Engineer: The target is a bacterial protein adenylyltransferase, and the binder is a minibinder of 63 residues.

Target sequence: MASPEFVDPYLIPGSSVLRNRLGVTSGSELTRVEADLSFARALQLVNFPVGATNDLGELKQIHFRLFQDVYDWAGQVRTVDVRKDVPGADFFMPWGFIENAAAICFAELAQERFLTGLARDEFVERLAFHYEKINYIHPFREGNGRTQRVFWNRISLRAGWQLDWRPVHGEENHAAARAGSDELDLGPLIRMFDKVVTAPQAVDGEDWAVQEIKRLSIGPAADG

Starting binder sequence: MSVRSDDGYTVGPMTERSIARAIRFMMESIIDYALKQDDATPEMIEDALEIVLEEAAEYFAKR

The two are predicted to dock like this:
């Protein structure tokens, strides 16, 4: 029998659970603690934001800020090739290409002036286009969804819009992204972002930071 | 052989399909960026792709 030729150094040896700073060896418990700790860090990030470099560096900083308590690789690009564990899913960008591919994609976004000055329908379409590219690059071993939701909300706010992810379930997001990447069909992502893109909300309420993070579908572990 | 983890990802080797997809992604990104420049045209891009394909065929024929 072939021994695995591909060892996932991100896993606890002999296990299917990610290595973590917490000593957790149960997948369900890691999911719970990760959600709680990243939620607390997301609140801090809203109050003390990272610099807006509008590139992979910003994605790395957001990822570090969200996951620094959980993973010793927080903020670092993955060094393995991954795909979603669902039938028919293709692998994401080969890890060795991530930095060069990201540089090209963010140069394209900059050429489009970070989507400023667009009417809503065009903003939705171009957001879907650029989102798909970065989601295919998929820079991290885990935490890509939350990191991207923070990142794209920051881009959108500077462009005069806000993202509210609460109407979107995780399966819808994953299926829409796969249609873009695997089937070359942005229609589902455009329809998703048509629900997600809203006018900016006031930022001066007593619980505004919590409301901001809830709109990004970042929250503590569900009561079980 | 792929390695499955509890976090919903599979780790494994690149495949011919995954390599092709990465190549296409990079080509499309470069093309999209070039077409946003004022002096690039779709015809120029089509001509450039034909040149690249001819040059790639010559490269592989020498192996």
């Amino acid at each position: 029998m072939a021994s695995p030729e591909f060892v996932d150094p991100y896993l606890i040896p002999g296990s299917s659970v990610l290595r973590n700073r917490l000593g957790v060896t149960s997948g369900s418990e890691l999911t719970r603690v990760e959600a709680d700790l990243s939620f607390a860090r997301a609140l801090q990030l809203v109050n003390f934001p990272v610099g807006a470099t509008n590139d992979l560096g910003e994605l790395k900083q957001i990822h570090f800020r969200l996951f620094q308590d959980v993973y010793d690789w927080a903020g670092q690009v993955r060094t393995v090739d991954v795909r979603k564990d669902v039938p028919g899913a293709d692998f994401f960008m080969p890890w060795g290409f991530i930095e060069n591919a990201a540089a090209i994609c963010f140069a394209e976004l900059a050429q489009e002036r970070f989507l400023t000055g667009l009417a809503r329908d065009e903003f939705v379409e171009r957001l879907a286009f650029h989102y798909e590219k970065i989601n295919y690059i998929h820079p991290f071993r885990e935490g890509n969804g939350r990191t991207q939701r923070v990142f794209w909300n920051r881009i959108s706010l500077r462009a005069g819009w806000q993202l509210d992810w609460r109407p979107v379930h995780g399966e819808e997001n994953h299926a829409a992204a796969r249609a873009g990447s695997d089937e070359l069909d942005l229609g589902p992502l455009i329809r998703m972002f048509d629900k997600v893109v809203t006018a900016p909300q006031a930022v001066d309420g007593e619980d505004w930071a919590v409301q901001e993070i809830k709109r990004l579908s970042i929250g503590p572990a569900a009561d079980g | 052989m792929s390695v499955r983890s509890d976090d919903g990802y599979t780790v494994g080797p690149m495949t011919e399909r995954s390599i092709a997809r990465a190549i296409r992604f990079m080509m499309e990104s470069i093309i999209d960026y070039a077409l946003k420049q004022d002096d690039a045209t779709p015809e120029m891009i089509e001509d450039a792709l034909e040149i690249v394909l001819e040059e790639a065929a010559e490269y592989f024929a020498k192996r």

Analyst: Every structure and every change in binding discussed here is computed; no measurement has confirmed any of them.

Engineer: The first edit is Met26 to Thr, on the binder's first helix. Does it favour or disfavour binding to the target?

Analyst: Neither, by prediction: the design ranks about level with the starting binder, which stays the current lead. Met26 lies against the target's Ala101 and Ile104, and the shorter Thr26 reaches neither. Elsewhere, the binder's Val3 picks up contact with the target's Phe6. The lost methionine contact is probably worth little by itself.

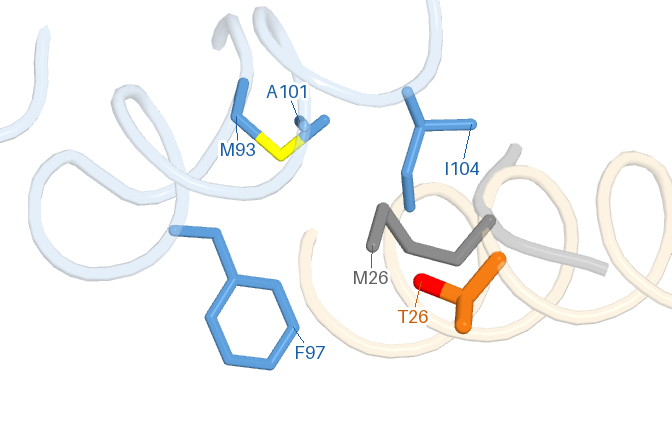
Close-up of Met26 to Thr, with the old side chain in gray, the new one in orange and target residues Met93, Phe97, Ala101 and Ile104 in blue. Only one of the repeated predictions is pictured each time, with dashes for its possible hydrogen bonds; the text counts only contacts that most of the models share.

Engineer: Next is Asp32 to Arg, further along the same helix. Does it confer improved recognition of the target?

Analyst: Yes, predicted recognition improves by a large margin, so Arg32 is carried forward in the new current lead. Asp32 sits near the target's Glu108, negative beside negative. Arg32 forms a salt bridge with Glu108 and also lies against Phe129, though it comes close to the positive Lys133. The likely reason is charge: a repulsion gives way to an attraction. Some hydrogen bonds elsewhere on the helix disappear in the new model, evidently without cancelling the gain.

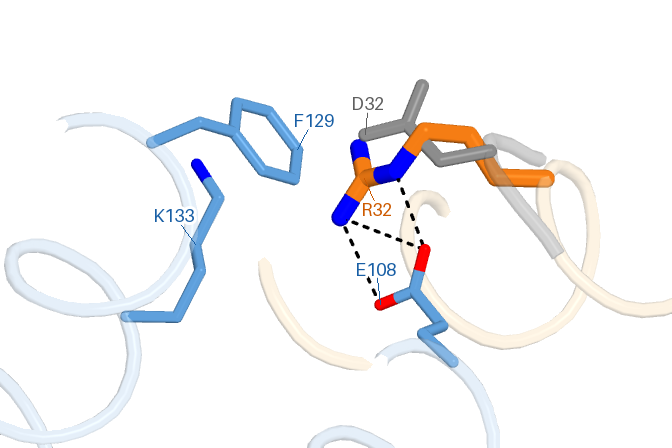
Close-up of Asp32 to Arg, with target residues Glu108, Phe129 and Lys133.

Engineer: With Arg32 in place, take Val11 to Ser, in the binder's second strand. Would it strengthen how the binder grips the target?

Analyst: No, the predicted grip stays roughly where it was, and the current lead keeps Val11. The valine rests on the target's Asp8 and Val80. Ser11 gives up Val80, touches Phe6 and Asp8, and forms a hydrogen bond to Asp8. A polar contact seems to replace a greasy one at about equal value.

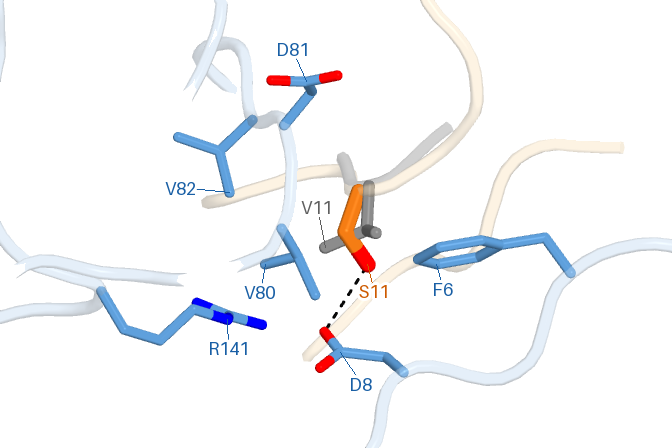
Close-up of Val11 to Ser, with target residues including Phe6, Asp8, Val80 and Asp81.

Engineer: Lys36 to Leu comes next, near the end of the first helix. Should this variant be considered a downgrade from the current lead?

Analyst: Yes, a predicted downgrade, and a plain one. In the lead, Lys36 forms a salt bridge with the target's Glu112 and lies along Gln111, despite having the positive Arg126 nearby. Leu36 keeps the contact with Gln111 but has no charge to offer Glu112. Losing that ion pair is the likeliest reason, although some contacts made by Arg17 and Arg21 also shift. Lys36 stays.

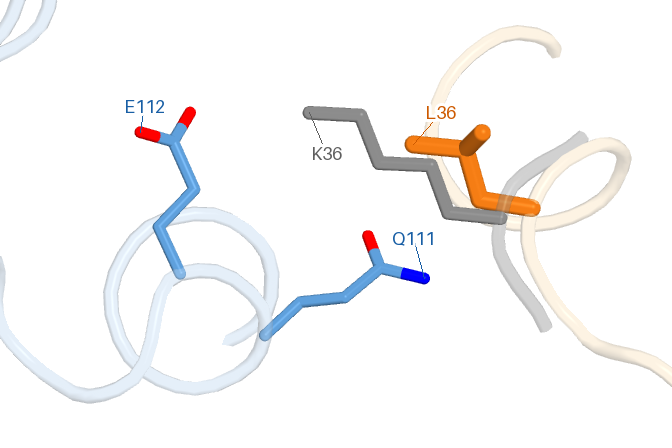
Close-up of Lys36 to Leu, with target residues Gln111 and Glu112.

Engineer: Now the second helix: Ile51 to Thr. Does that favour or disfavour binding?

Analyst: It is predicted to do neither, and the current lead is unchanged. Ile51 only grazes the target's Asn100, and Thr51 doesn't touch the target at all. The salt bridge between the binder's Arg17 and the target's Asp90 is also missing from this model. With so little contact at position 51 to begin with, a small effect is unsurprising.

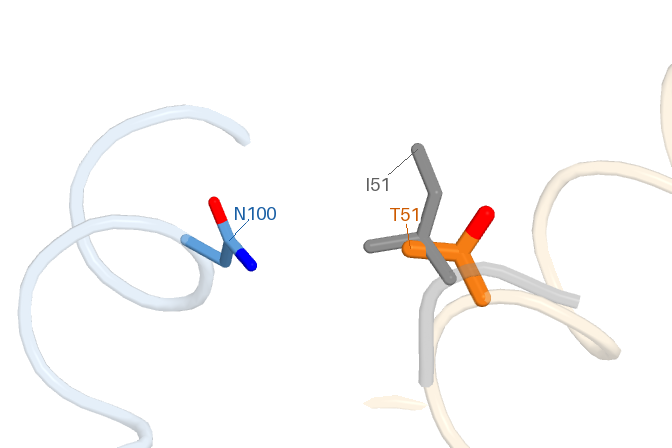
Close-up of Ile51 to Thr, with target residue Asn100.

Engineer: The next design makes three edits together: Met1 to Leu, Met26 to Leu and Arg63 to His. Do they confer improved recognition?

Analyst: No, predicted recognition is essentially unaffected, and none of the three is kept. In the current lead, Met26 touches the target's Met93, Phe97, Asn100 and Ala101; Leu26 keeps only Phe97 and Ala101. Position 1 makes only fleeting contact with either residue, and position 63 touches nothing before or after. Leu26 is still hydrophobic, which may be why the narrower contact costs little, but the combined result can't settle that.

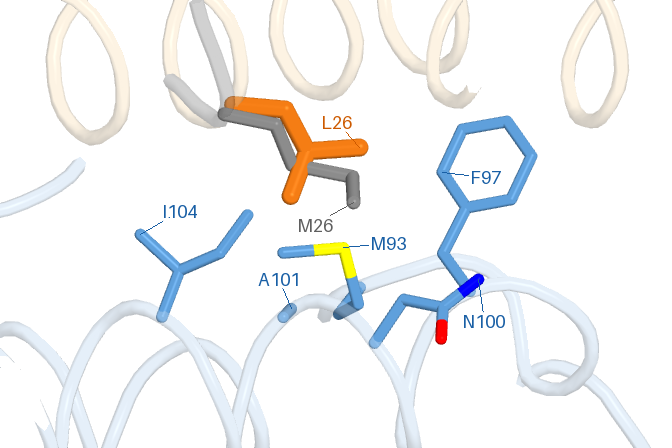
Close-up of Met26 to Leu, with target residues Met93, Phe97, Asn100, Ala101 and Ile104.

Engineer: Another set of three: Val11 to Ile in the second strand, with Arg17 to Phe and Ser18 to Glu at the start of the first helix. Would they strengthen the grip?

Analyst: No, the grip is predicted to hold about level, so the lead stands. Ile11 keeps the valine's contacts with the target's Asp8 and Val80 and adds Phe6. Phe17 gives up Arg17's salt bridge with Asp90 and finds no partner. Glu18 gains a hydrogen bond to the backbone of Phe91, but its negative charge sits near that of Asp90. Gains and losses may offset one another, though the separate contributions are unknown.

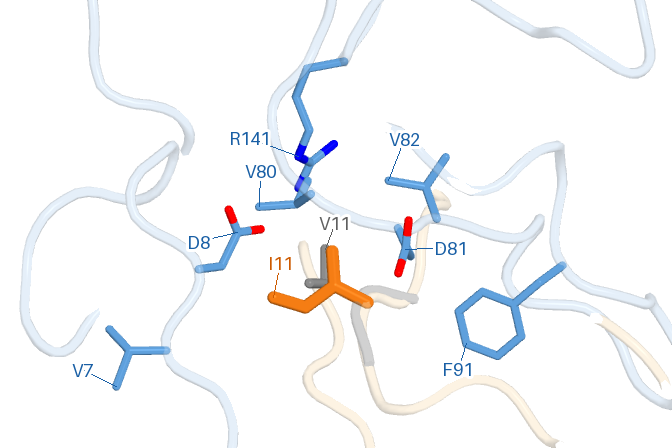
Close-up of Val11 to Ile, with target residues including Asp8, Val80, Asp81 and Phe91.

Engineer: Tyr59 to Leu, on the second helix: is this variant a downgrade from the current lead?

Analyst: No, it is predicted to be essentially a lateral move, and Tyr59 remains. The tyrosine hydrogen-bonds to the target's Asp81 and lies against Phe97. Leu59 loses both and rests on Pro94 instead. The new hydrophobic contact may make up for the old ones in this model, where Arg21 also changes partner from the target's Asp90 to its Glu132.

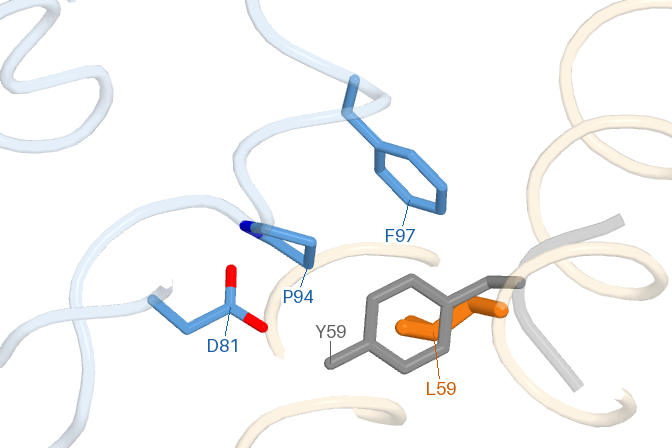
Close-up of Tyr59 to Leu, with target residues Asp81, Pro94 and Phe97.

Engineer: Back in the second strand, consider Thr10 to Trp. Does it favour or disfavour binding?

Analyst: Neither, according to the prediction, and Thr10 stays in the lead. Both residues keep the strand's backbone pairing with the target's Arg83, the contact with the Arg83 side chain and a hydrogen bond to Asp85. Trp10 adds contact with Asp85, while Arg17's salt bridge with Asp90 drops out elsewhere. The bulk of a tryptophan seems to find little extra to hold here.

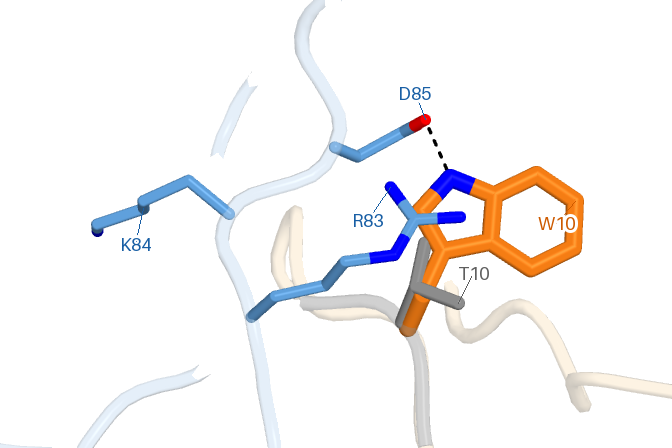
Close-up of Thr10 to Trp, with target residues Arg83, Lys84 and Asp85.

Engineer: What about Ser5 to Phe in the first strand, together with Ile23 to Val and Arg63 to Lys? Do they confer improved recognition?

Analyst: No, recognition is predicted to stay about the same, and the lead keeps its residues. Ser5 touches the target's Leu11. Phe5 lands in a different area, among Arg149, Trp165, Val168, Gly170, Asn173 and Ser217, with its backbone hydrogen-bonded to His174. Position 23 only skims Phe97 either way, and position 63 is clear of the target. The contacts alone don't explain why such a broad new contact brings no predicted gain.

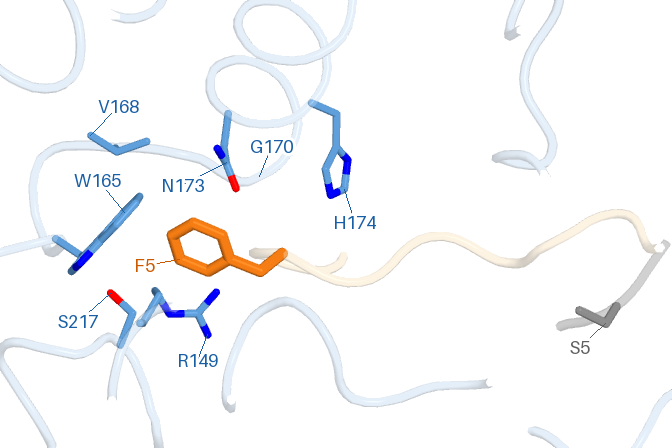
Close-up of Ser5 to Phe, with the old binder laid onto the new pose and target residues including Trp165, Val168 and His174.

Engineer: Arg17 to Gln, at the start of the first helix, is tested alone. Would it strengthen the grip?

Analyst: No, binding is predicted to stay roughly where it was, and Arg17 remains. The arginine's salt bridge with the target's Asp90 is gone, and the uncharged Gln17 makes no lasting contact. That bridge also vanishes in several other designs that rank level with the lead, so it is probably a minor contributor.

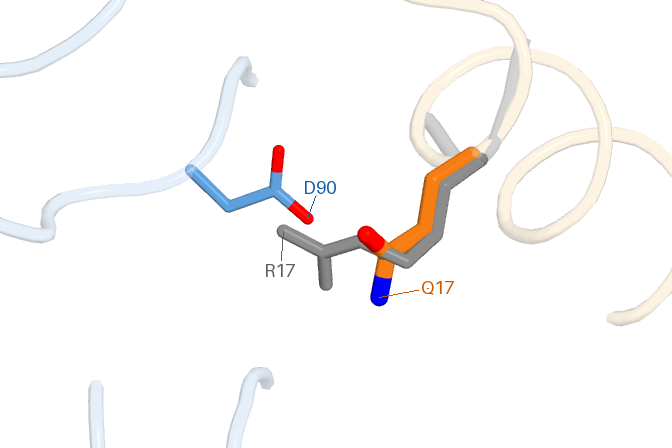
Close-up of Arg17 to Gln, with target residue Asp90.

Engineer: Ile51 to Val is the next edit on the second helix. Is it a downgrade from the current lead?

Analyst: No, essentially a lateral move by prediction, so the lead is unchanged. The slight brush between Ile51 and the target's Asn100 disappears with the smaller Val51. As with Thr51, there is little contact to lose, and the position seems tolerant.

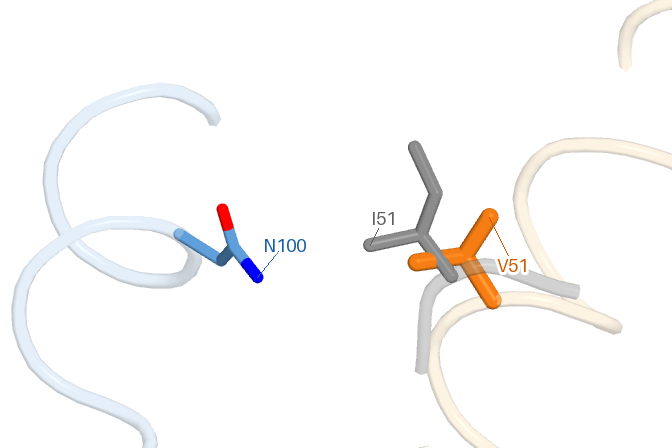
Close-up of Ile51 to Val, with target residue Asn100.

Engineer: The following design combines Thr10 to Ile and Val11 to Ser in the second strand with Met26 to Gln on the first helix. Do these edits favour or disfavour binding?

Analyst: Together they are predicted to favour it, plainly though not dramatically. All three join Arg32 in the new current lead. Ile10 keeps the backbone pairing with the target's Arg83 and touches both Arg83 and Asp85, but gives up Thr10's hydrogen bond to Asp85. Ser11 trades Val80 for Phe6 and a hydrogen bond to Asp8. Gln26 keeps Phe97 and Ala101 while losing Met93 and Asn100. Ser11 alone ranked level earlier, so the gain may depend on the other edits or on the combination; the contacts don't single one out.

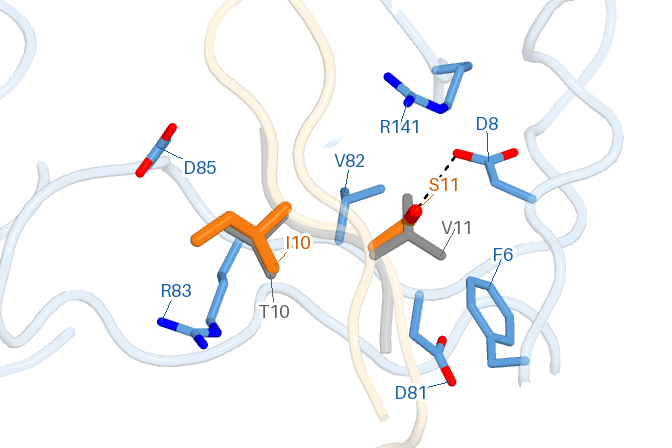
Close-up of Thr10 to Ile and Val11 to Ser, with target residues including Phe6, Asp8, Arg83 and Asp85.

Engineer: In this new lead, position 32 is changed again, Arg32 to Asp. Does that confer improved recognition?

Analyst: No, predicted recognition worsens by a large margin, and Arg32 stays. The salt bridge with the target's Glu108 and the contact with Phe129 both vanish, leaving Asp32 without a partner. Arg17 and Arg21 gain contacts around Asp90, but these don't rescue the design. A negative side chain near Glu108 is the likely problem, the mirror image of the earlier gain from Asp32 to Arg.

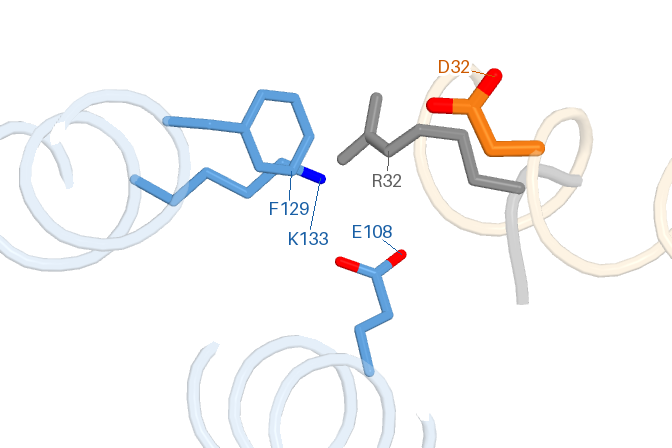
Close-up of Arg32 to Asp, with target residues Glu108, Phe129 and Lys133.

Engineer: Now three edits at once: Asp7 to Asn in the loop before the second strand, and Arg32 to Ala and Lys36 to Tyr on the first helix. Would they strengthen the grip?

Analyst: No, they are predicted to weaken it greatly, and all three are dropped. Asn7 still touches the target's Leu18 and Glu142 and gains a hydrogen bond to Glu142, but loses Asp7's salt bridge with Arg141. Ala32 loses its hold on Glu108 and Phe129, and Tyr36 loses both Glu112 and Gln111. The shared theme is missing ion pairs, though the damage can't be divided among the three edits.

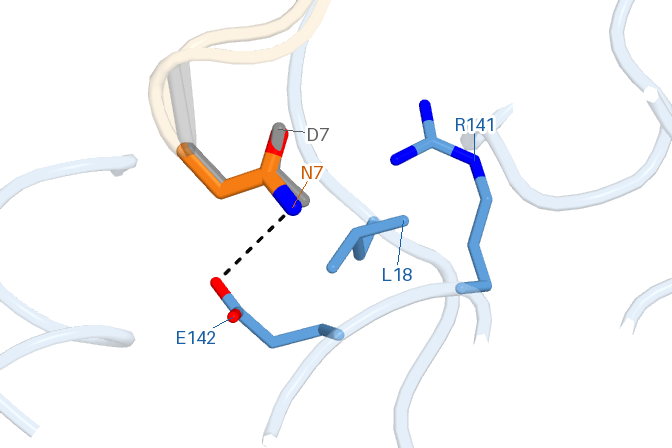
Close-up of Asp7 to Asn, with target residues Leu18, Arg141 and Glu142.

Engineer: Tyr59 to Leu returns, this time in the current lead with Ile10, Ser11, Gln26 and Arg32. Is it a downgrade?

Analyst: Yes, a plain downgrade by prediction, so Tyr59 is kept. Here the tyrosine lies against the target's Phe97, and Leu59 touches nothing. In the earlier lead, Leu59 found Pro94 and ranked level, so the missing replacement contact may matter. The binder's Met14 also loses the target's Asp81 and Phe91, which leaves the cause uncertain.

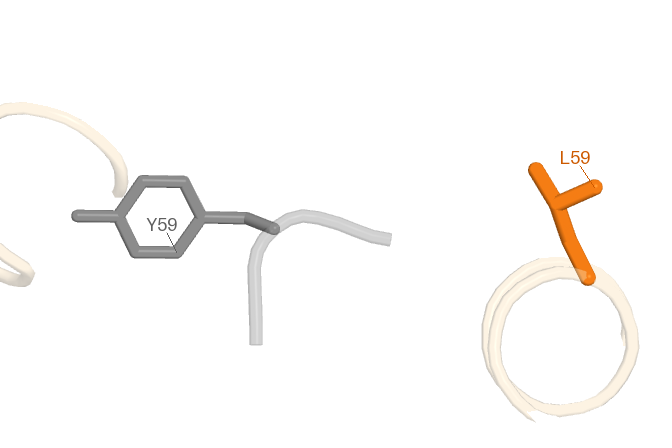
Close-up of Tyr59 to Leu, with the old binder laid onto the new pose and no target residue close enough to be drawn.

Engineer: Next, Asp6 to Asn in the loop before the second strand, Tyr33 to Phe on the first helix and Ala56 to Tyr on the second. Do they favour or disfavour binding?

Analyst: As a set, they are predicted to disfavour it, plainly, and the lead stands. Asn6 keeps the backbone pairing with the target's Ser16, but its other hydrogen bond moves from Ser16 to the backbone of Gly27. Tyr33 lies against Ala107, Glu108 and Gln111, with its backbone hydrogen-bonded to Gln111; Phe33 has none of this. Ala56 merely grazes Phe97, and Tyr56 misses the target. The lost contact at position 33 may contribute, but no edit is isolated.

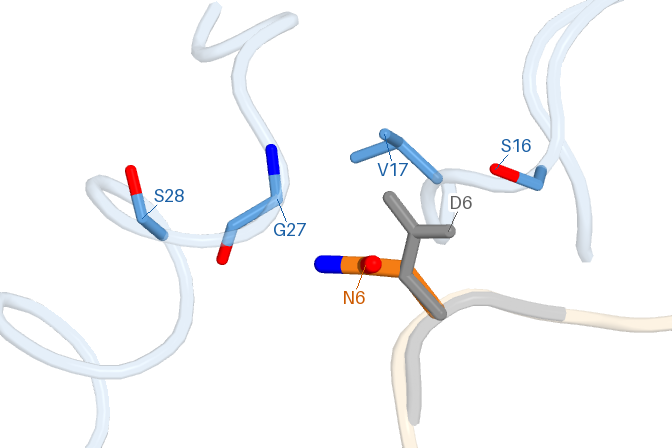
Close-up of Asp6 to Asn, with target residues Ser16, Val17, Gly27 and Ser28.

Engineer: Which design finishes as the overall best?

Analyst: The one carrying Thr10 to Ile, Val11 to Ser, Met26 to Gln and Asp32 to Arg. It is predicted to bind far better than the starting design.

Final binder sequence: MSVRSDDGYISGPMTERSIARAIRFQMESIIRYALKQDDATPEMIEDALEIVLEEAAEYFAKR

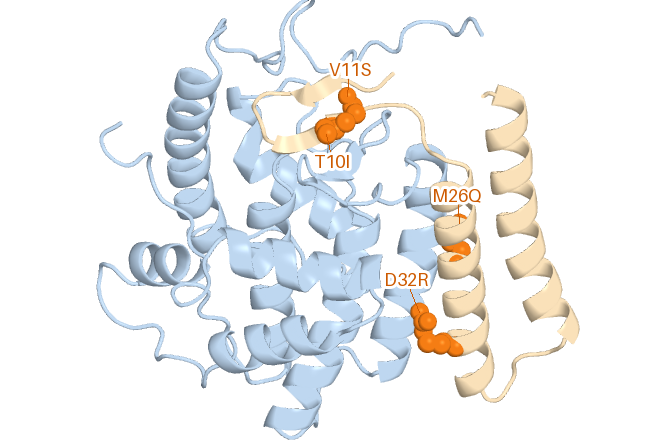
The whole final complex, with the target in pale blue, the binder in pale orange and the side chains that differ from the start as orange spheres.

Engineer: What does this target want from a binder?

Analyst: The predictions favor, above all, charges that answer the target's own. Position 32 needs a positive side chain facing the target's Glu108: arginine there brings a large gain, and returning to aspartate a large loss. Position 36 favors lysine, which pairs with Glu112; leucine alone is worse. Asp7 pairs with Arg141 and looks worth keeping, though its only replacement came alongside other edits.

The second strand lines up with the target through backbone pairing at Asp81, Arg83 and Asp85. Side chains there seem adaptable: position 10 accepts threonine or tryptophan at similar predicted strength, and position 11 accepts valine or serine. Ile10, Ser11 and Gln26 do well together, without showing which matters most.

On the first helix, Phe25 fills a largely hydrophobic site formed by Met93, Cys105, Tyr136 and Ile137, beside Lys133, while Arg21 bridges Asp90 and Asp182. Neither was varied, so their importance is inferred from contacts alone. An aromatic residue at position 59 is favored in the final design, but leucine was tolerated in an earlier one. Tyr33 also looks worth keeping, with the doubt that it was changed only in company.

Positions 17 and 51 appear forgiving. The things to avoid are a negative charge facing Glu108, the loss of lysine's charge near Glu112, and the assumption that a larger side chain or a wider contact must help: Trp10, and the set containing Phe5, gained nothing by prediction.